# A helical minibinder against a protein adenylyltransferase

The binder covered a mixed surface on its target, a protein adenylyltransferase. One target helix presented a hydrophobic patch of Leu75, Phe76, Phe78 and Ile79, followed by the polar Lys82 and Gln83. Nearby lay an acidic cluster of Asp56, Asp58 and Asp94, with Lys92 beside it. Phe43, Val96, Ile105 and Ile109 formed another hydrophobic patch near Lys102.

Target sequence: MTGKTTSVPTGKQTKDTAYFTKILRQHLPALSKQYGISYLGIFGSYVRGEQKEDSDLDVLVEFSETPALSKTPDLFEFIGLKQDLSDMLGIKVDLVMKNALKPGIGERIREEVVQV

The binder had 70 residues and met this surface with two helices.

Starting design: NKKKTKKIKEMIKIIKYIQEILTIIYQELIELKLENGDGGGVKKLIDIVEDILEKLKKIYDILIYYEKQN

Structure prediction before any mutation:
């Protein structure tokens, strides 16, 4: 009697961090061109494995530097990006600008963020 | 009509000002949510501000369209 024990993934792919990261990476070139993104990452409950069925996906973004650094990204473009990401991923996205984070919470987010 | 175009430009400026104020409020609400979770209706407030911003964007886009036609 030969026993073979192989660890095999069971069931279908769920909407977890790896699922969202894969989709974001596939679309990142187009998103970067359309919105001027220099950084995109996932953090929060999905990364910590603490998500609930009604959890939003927390996404950290930074926009490319421009000669007019005093010109912040138009918030209309920021909200548009949030909506596009939500539609693309099939989940409500809470979008956070990386450079707007206060030091304490920014440090905690940087410890867990998964860069796309 | 030059008079109409001037009014449209003034409305665009007002909408941009409102958007700037709402940006400050929105970022503070997001930070509250991240620090304390969704308790106390913070999620509901964020949803309301987002809805306002979405509606402002629609008005802004319409005004920009009319400005460029004149």
């Amino acid at each position: 009697m030969t026993g073979k024990t192989t660890s095999v993934p069971t069931g279908k792919q769920t909407k977890d961090t790896a699922y969202f990261t894969k989709i974001l990476r596939q679309h990142l070139p187009a998103l970067s061109k359309q919105y001027g993104i220099s950084y995109l990452g996932i953090f929060g409950s999905y990364v910590r494995g603490e998500q609930k069925e009604d959890s939003d996906l927390d996404v950290l973004v930074e926009f490319s530097e421009t000669p007019a650094l005093s010109k912040t990204p138009d918030l209309f473009e920021f909200i548009g990006l949030k909506q596009d990401l939500s539609d693309m991923l099939g989940i409500k996205v809470d979008l956070v600008m990386k450079n707007a984070l206060k030091p304490g919470i920014g440090e905690r987010i940087r410890e867990e963020v998964v860069q796309v | 009509n030059k008079k109409k175009t001037k009014k449209i430009k003034e409305m665009i400026k007002i909408i941009k000002y409102i958007q700037e104020i709402l940006t400050i409020i929105y970022q503070e609400l997001i930070e509250l949510k991240l620090e304390n979770g969704d308790g106390g209706g913070v999620k509901k407030l964020i949803d309301i501000v987002e809805d306002i911003l979405e509606k402002l964007k629609k008005i802004y886009d319409i005004l920009i369209y009319y400005e460029k036609q004149n």

All structures here were computed, so every effect on binding is a prediction rather than a measurement. In each round, a script made substitutions in the working design, the best one up to that point.

## The acidic cluster and the Leu75 patch

Round 1 combined I15K and K33P in the binder's first helix. Ile15 had rested against the target's Phe76, and Lys33 had formed salt bridges with its Asp56, Asp58 and Asp94. Set against the starting design, the variant was predicted to be a far weaker binder and was dropped. It could not be placed reliably on the target. A charge beside an aromatic ring and a helix-breaking proline were both plausible causes, and the round did not separate them.

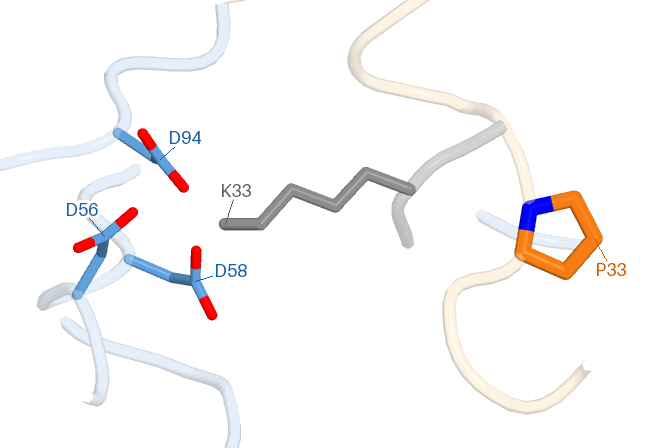
K33P laid onto the earlier design's pose, with the old side chain in gray, the new one in orange and the target's Asp56, Asp58 and Asp94 in blue. Dashes in these pictures mark polar contacts in a single prediction; a bond that most other predictions lack is treated as absent in the text.

Round 2 paired K16E with L53V. The binder's Lys16 had made no lasting contact with the target, while Leu53 had packed against the target's Leu75 and Ile79. With both substitutions, the modelled association was strongly favored over that of the starting design, and the variant became the working design. Glu16 also stayed off the target, but Val53 kept the leucine's partners and added Phe76. Elsewhere, the binder's Glu35 paired with the target's Lys102, while its Leu34 and Glu50 lost some contacts. The smaller valine may have let the helix sit closer, although neither substitution could be credited alone.

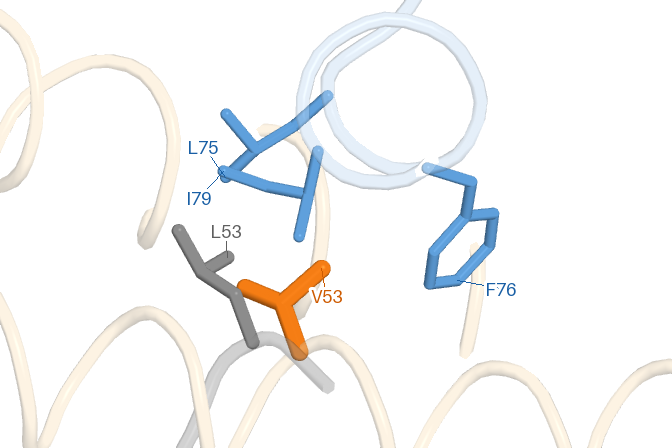
L53V with the target's Leu75, Phe76 and Ile79.

Round 3 tested Y26D, at a binder tyrosine that lay across the target's Leu75, Phe78 and Ile79. Swapped into the working design, it severely impaired predicted binding and was not kept. Asp26 only grazed Phe78, and new contacts elsewhere did not compensate. A short, charged side chain probably could not replace a broad ring over this nonpolar surface.

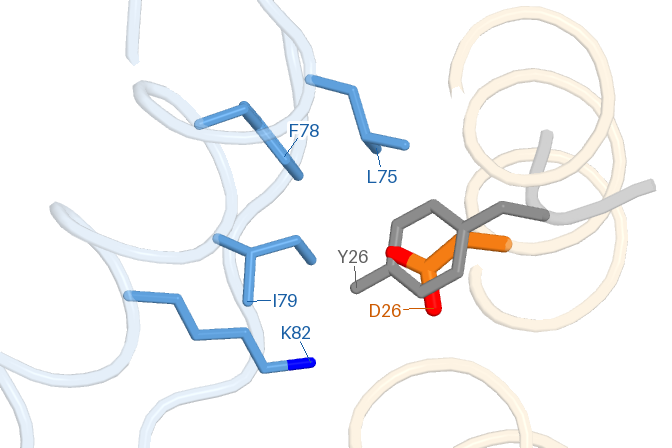
Y26D with the target's Leu75, Phe78, Ile79 and Lys82.

## The binder's second helix along Phe76 to Gln83

Round 4 made E50S. The binder's Glu50 had packed against the target's Ile79 and Lys82 and formed a salt bridge with that lysine. The resulting binder was predicted to be looser than the working design and was set aside. Ser50 touched only Ile79, which suggested that the lost charge pair mattered.

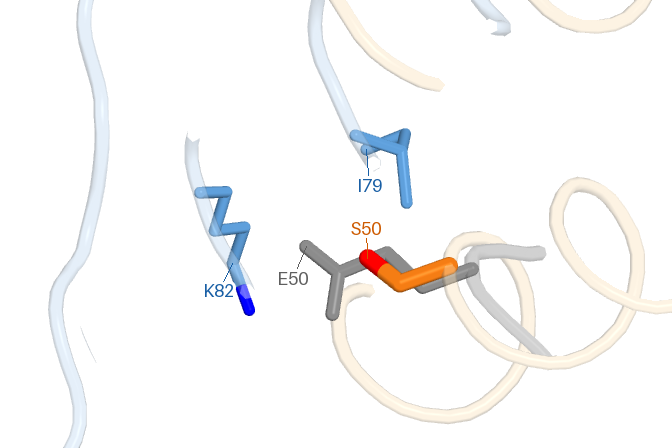
E50S with the target's Ile79 and Lys82.

Round 5 evaluated E54Y, where the binder's glutamate had leaned on the target's Gln83 and hydrogen-bonded to it. The substitution hurt computed binding badly and was discarded. Tyr54 found no stable partner, and the bridge from the binder's Glu35 to the target's Lys102 also disappeared. The long, rigid ring may have been the wrong shape to settle here.

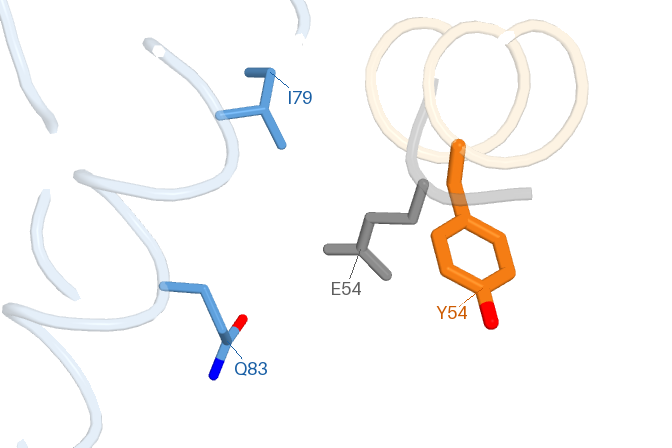
E54Y with the target's Ile79 and Gln83.

Round 6 introduced L56I, at a binder leucine that touched the target's Phe76. The variant was predicted to be a roughly equivalent binder, so the working design stood. Ile56 met the same ring, and contacts elsewhere were both gained and lost. Either aliphatic shape appeared to serve.

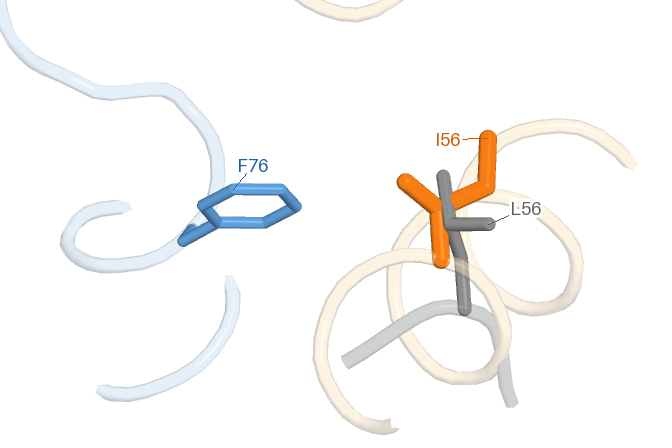
L56I with the target's Phe76.

## The Val96 patch and the edges of the site

Round 7 made L34M, where the binder's Leu34 had packed against the target's Val96. For this variant, the predicted association was disfavored relative to the working design, and leucine stayed. Met34 reached Phe43 and Ile109 as well as Val96, while the binder's Glu35 lost its bridge to the target's Lys102. That loss, or the cost of ordering a flexible methionine, may have outweighed the wider packing.

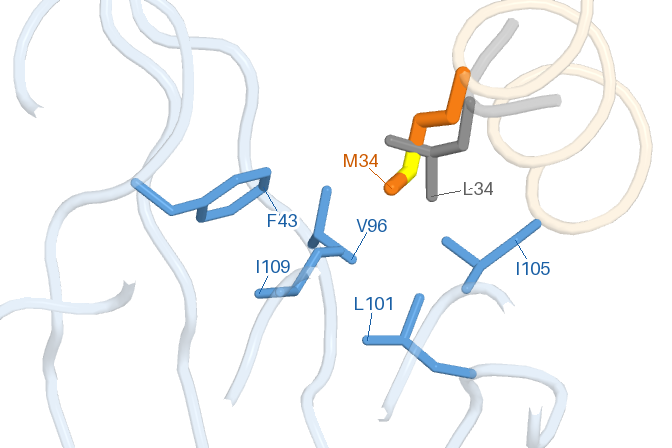
L34M with the target's Phe43, Val96, Leu101, Ile105 and Ile109.

Round 8 tested E54I, again replacing the binder glutamate that hydrogen-bonded to the target's Gln83. The change boosted predicted binding and entered the working design. Ile54 packed against both Ile79 and Gln83, and the binder's Leu34 regained the target's Ile105. A compact, branched side chain seemed to extend the hydrophobic contact in a way that tyrosine had not.

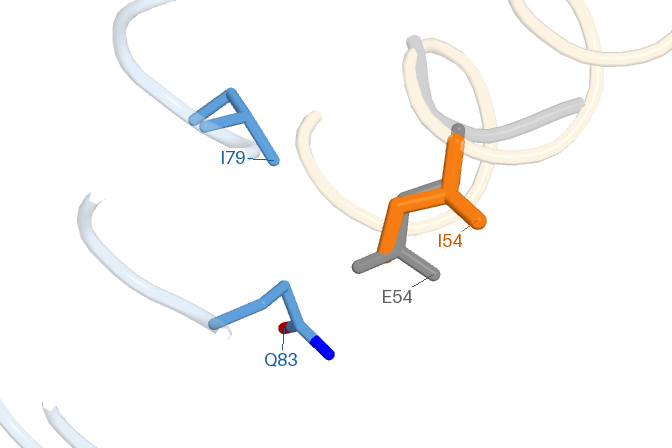
E54I with the target's Ile79 and Gln83.

Round 9 combined E31D with the reversal I54E. The binder's Glu31 had formed a salt bridge with the target's Lys102, and Ile54 had rested on the target's Ile79 and Gln83. The resulting binder was predicted to be about as tight as the working design, which was retained. Asp31 kept the bridge and also packed against Lys102, whereas Glu54 hardly reached either former partner. Given the previous round, Asp31 may have offset the loss of isoleucine, but it was not tested alone.

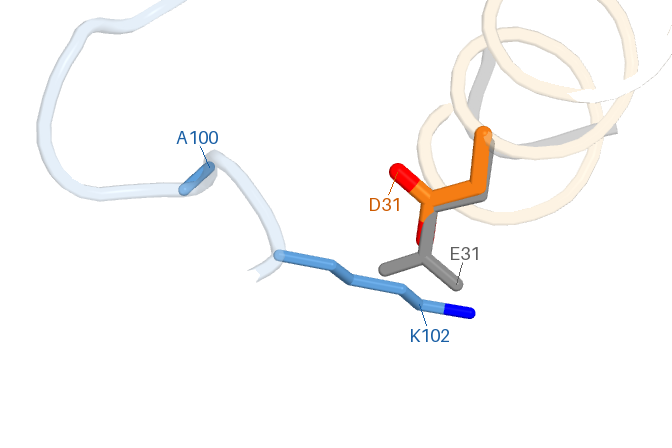
E31D with the target's Ala100 and Lys102.

## Charged contacts and neighboring packing

Round 10 evaluated K33M, at a binder lysine then paired with the target's Asp94. It neither helped nor hurt computed binding appreciably and was not adopted. Met33 only brushed Asp94, and the binder's Lys43 no longer sat close to the like-charged Lys92 of the target. The lysine's bridge may have been worth little, or the eased repulsion may have balanced its loss.

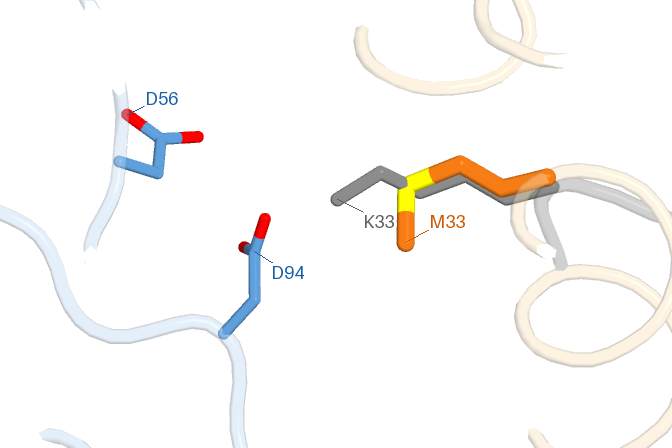
K33M with the target's Asp56 and Asp94.

Round 11 paired E35M with E50K. The binder's Glu35 had bridged to the target's Lys102 and touched its Ile105, while Glu50 had contacted Ile79 and paired with Lys82. Against the working design, the variant was a far weaker binder in the prediction and was rejected. Met35 made only glancing contact with the target's Ile105 and Arg108. Lys50 still packed against Ile79 and Lys82 but put like charges together, and the binder's Ile54 lost its packing. Repulsion and the lost salt bridges probably contributed, in unknown shares.

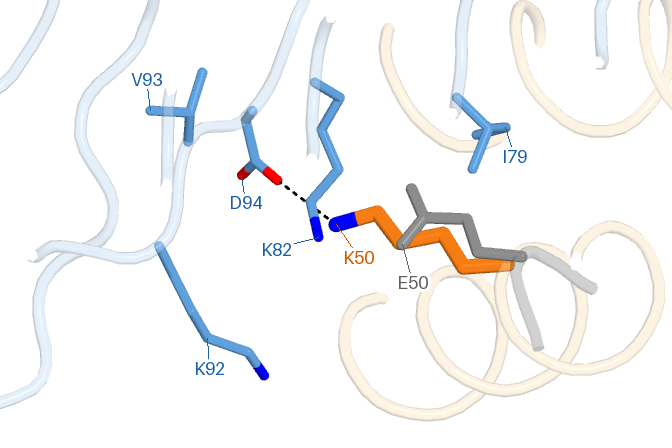
E50K with the target's Ile79, Lys82, Lys92, Val93 and Asp94.

Round 12 made E50W alone, replacing the same binder glutamate beside the target's Ile79 and Lys82. The modelled association was disfavored relative to the working design, so Glu50 remained. Trp50 packed against the target's Leu75, Phe78 and Lys82 and hydrogen-bonded to Asp94, but the pose shifted. The binder's Tyr26 left Ile79, and its Ile54 left Gln83. The bulky ring seemed to buy its contacts at the expense of both the salt bridge and the existing fit.

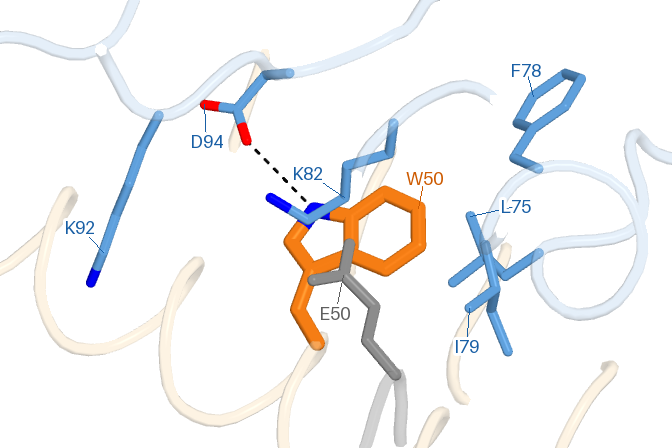
E50W with the target's Leu75, Phe78, Ile79, Lys82, Lys92 and Asp94.

Round 13 tested K57M, where the binder's lysine had lain against the target's Phe76. In the working design, this change impaired predicted binding and was left out. Met57 kept Phe76 and added Ile79, so the contacts did not explain the result.

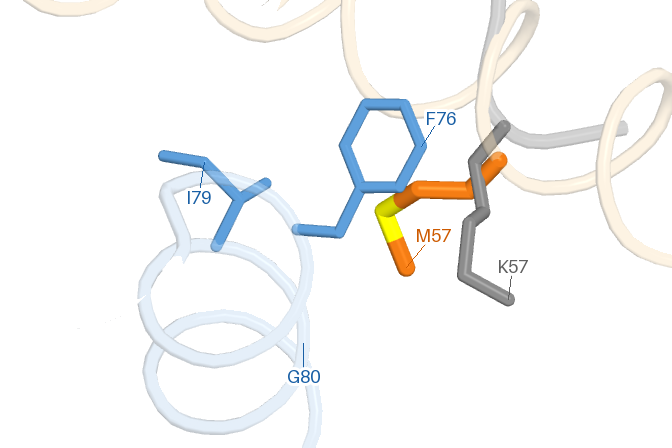
K57M with the target's Phe76, Ile79 and Gly80.

Round 14 combined L34N and V53F. The binder's Leu34 had touched the target's Val96 and Ile105, and Val53 had sat against its Leu75, Phe76 and Ile79. The resulting binder was predicted to be much looser than the working design and went no further. No dependable bound arrangement emerged. Asparagine may have been too polar for one patch, phenylalanine too large for the other, or both.

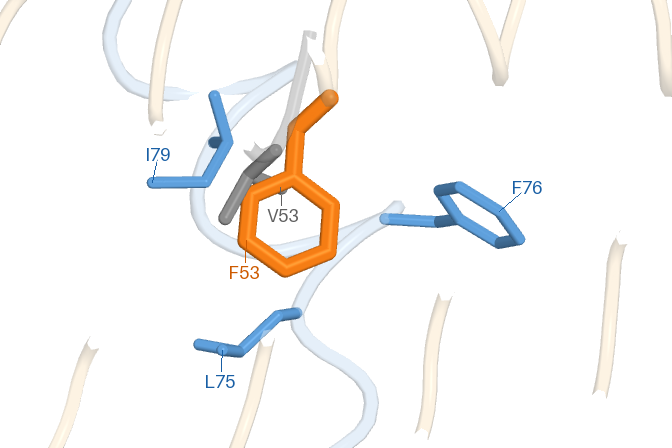
V53F with the target's Leu75, Phe76 and Ile79.

Round 15 evaluated T23S with E50Q. The binder's Thr23 had packed against the target's Leu75, and Glu50 still touched Ile79 and paired with Lys82. Together the substitutions hurt computed binding, and neither was kept. Ser23 retained Leu75 and added a hydrogen bond to the backbone of the target's Pro73. Gln50 preserved the packing but exchanged the salt bridge for a hydrogen bond. The lost charge was a likely cause, consistent with E50S, although T23S could not be excluded.

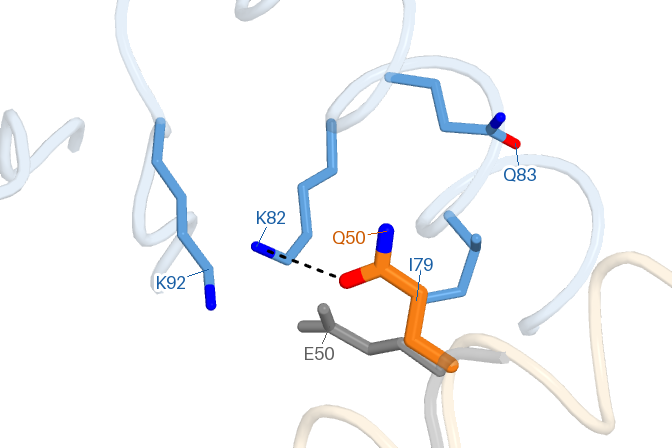
E50Q with the target's Ile79, Lys82, Gln83 and Lys92.

Round 16 introduced K33R, at the binder lysine bridging to the target's Asp94. Set against the working design, the variant was predicted to be a stronger binder and replaced it. Arg33 formed salt bridges with both Asp58 and Asp94 and packed against the latter, while the binder's Leu34 gained the target's Ile109. Since methionine had matched lysine here, the benefit probably came from the broad guanidinium group spanning the carboxylates, rather than from charge alone.

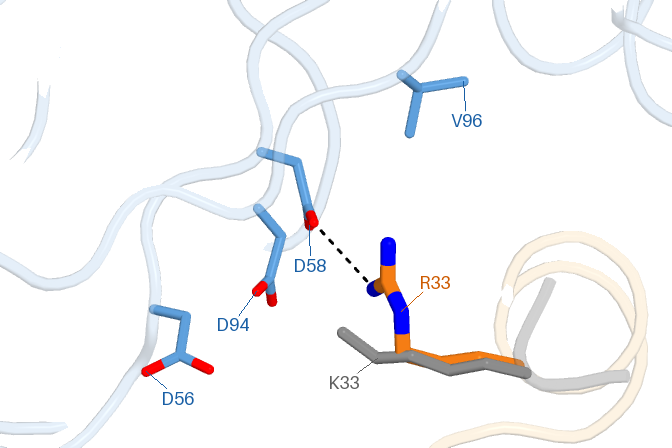
K33R with the target's Asp56, Asp58, Asp94 and Val96.

Round 17 made E50D, shortening the binder glutamate that packed against the target's Ile79 and Lys82 and paired with the latter. The predicted association was on par with the working design, which stayed unchanged. Asp50 gave up the packing but kept the salt bridge, and the binder's Tyr26 gained a hydrogen bond to the same lysine. Negative charge appeared to matter more than length at this position.

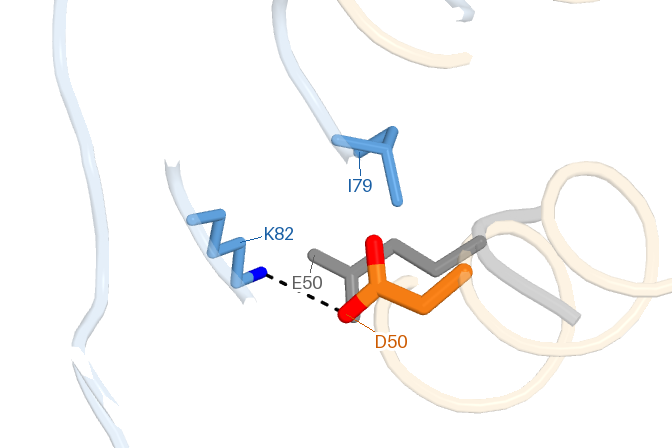
E50D with the target's Ile79 and Lys82.

## The interface as a whole

The best design was the one from round 16, carrying K16E, L53V, E54I and K33R. It was predicted to bind far better than the starting design, with a confidently modelled interface.

Final design: NKKKTKKIKEMIKIIEYIQEILTIIYQELIELRLENGDGGGVKKLIDIVEDIVIKLKKIYDILIYYEKQN

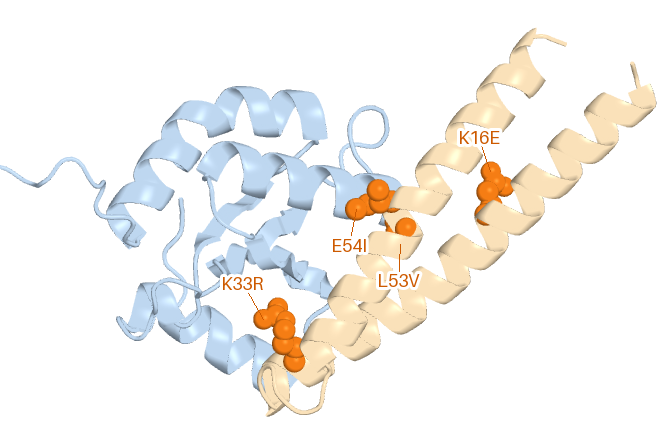
The whole final complex, with the target in pale blue, the binder in pale orange and the side chains that differ from the start as orange spheres.

The predictions favored close nonpolar cover over the target's Leu75, Phe76, Phe78 and Ile79. On the binder, that meant a broad ring at position 26 and compact, branched residues at 53 and 54, although the support for Val53 came only from paired substitutions. The binder's Ile15, Gln19, Leu56, Lys57 and Tyr60 surrounded the target's Phe76, with isoleucine equally acceptable at 56. Over the target's Val96 patch, leucine was preferred to methionine at binder position 34.

Among the charged contacts, the predictions favored arginine at binder position 33, facing the target's Asp58 and Asp94, and either glutamate or aspartate at 50, facing its Lys82. An acid at 31 paired with the target's Lys102, and the binder's Lys43 and Asp47 also made salt bridges, though neither was varied.

The predictions argued against aspartate at binder position 26, tyrosine at 54, methionine at 57 and losing the negative charge at 50. Proline at 33 and phenylalanine at 53 were also suspect, though each was seen only alongside another substitution. Extra contacts alone were a poor guide, since Met34, Trp50 and Met57 each touched more of the target while weakening predicted binding.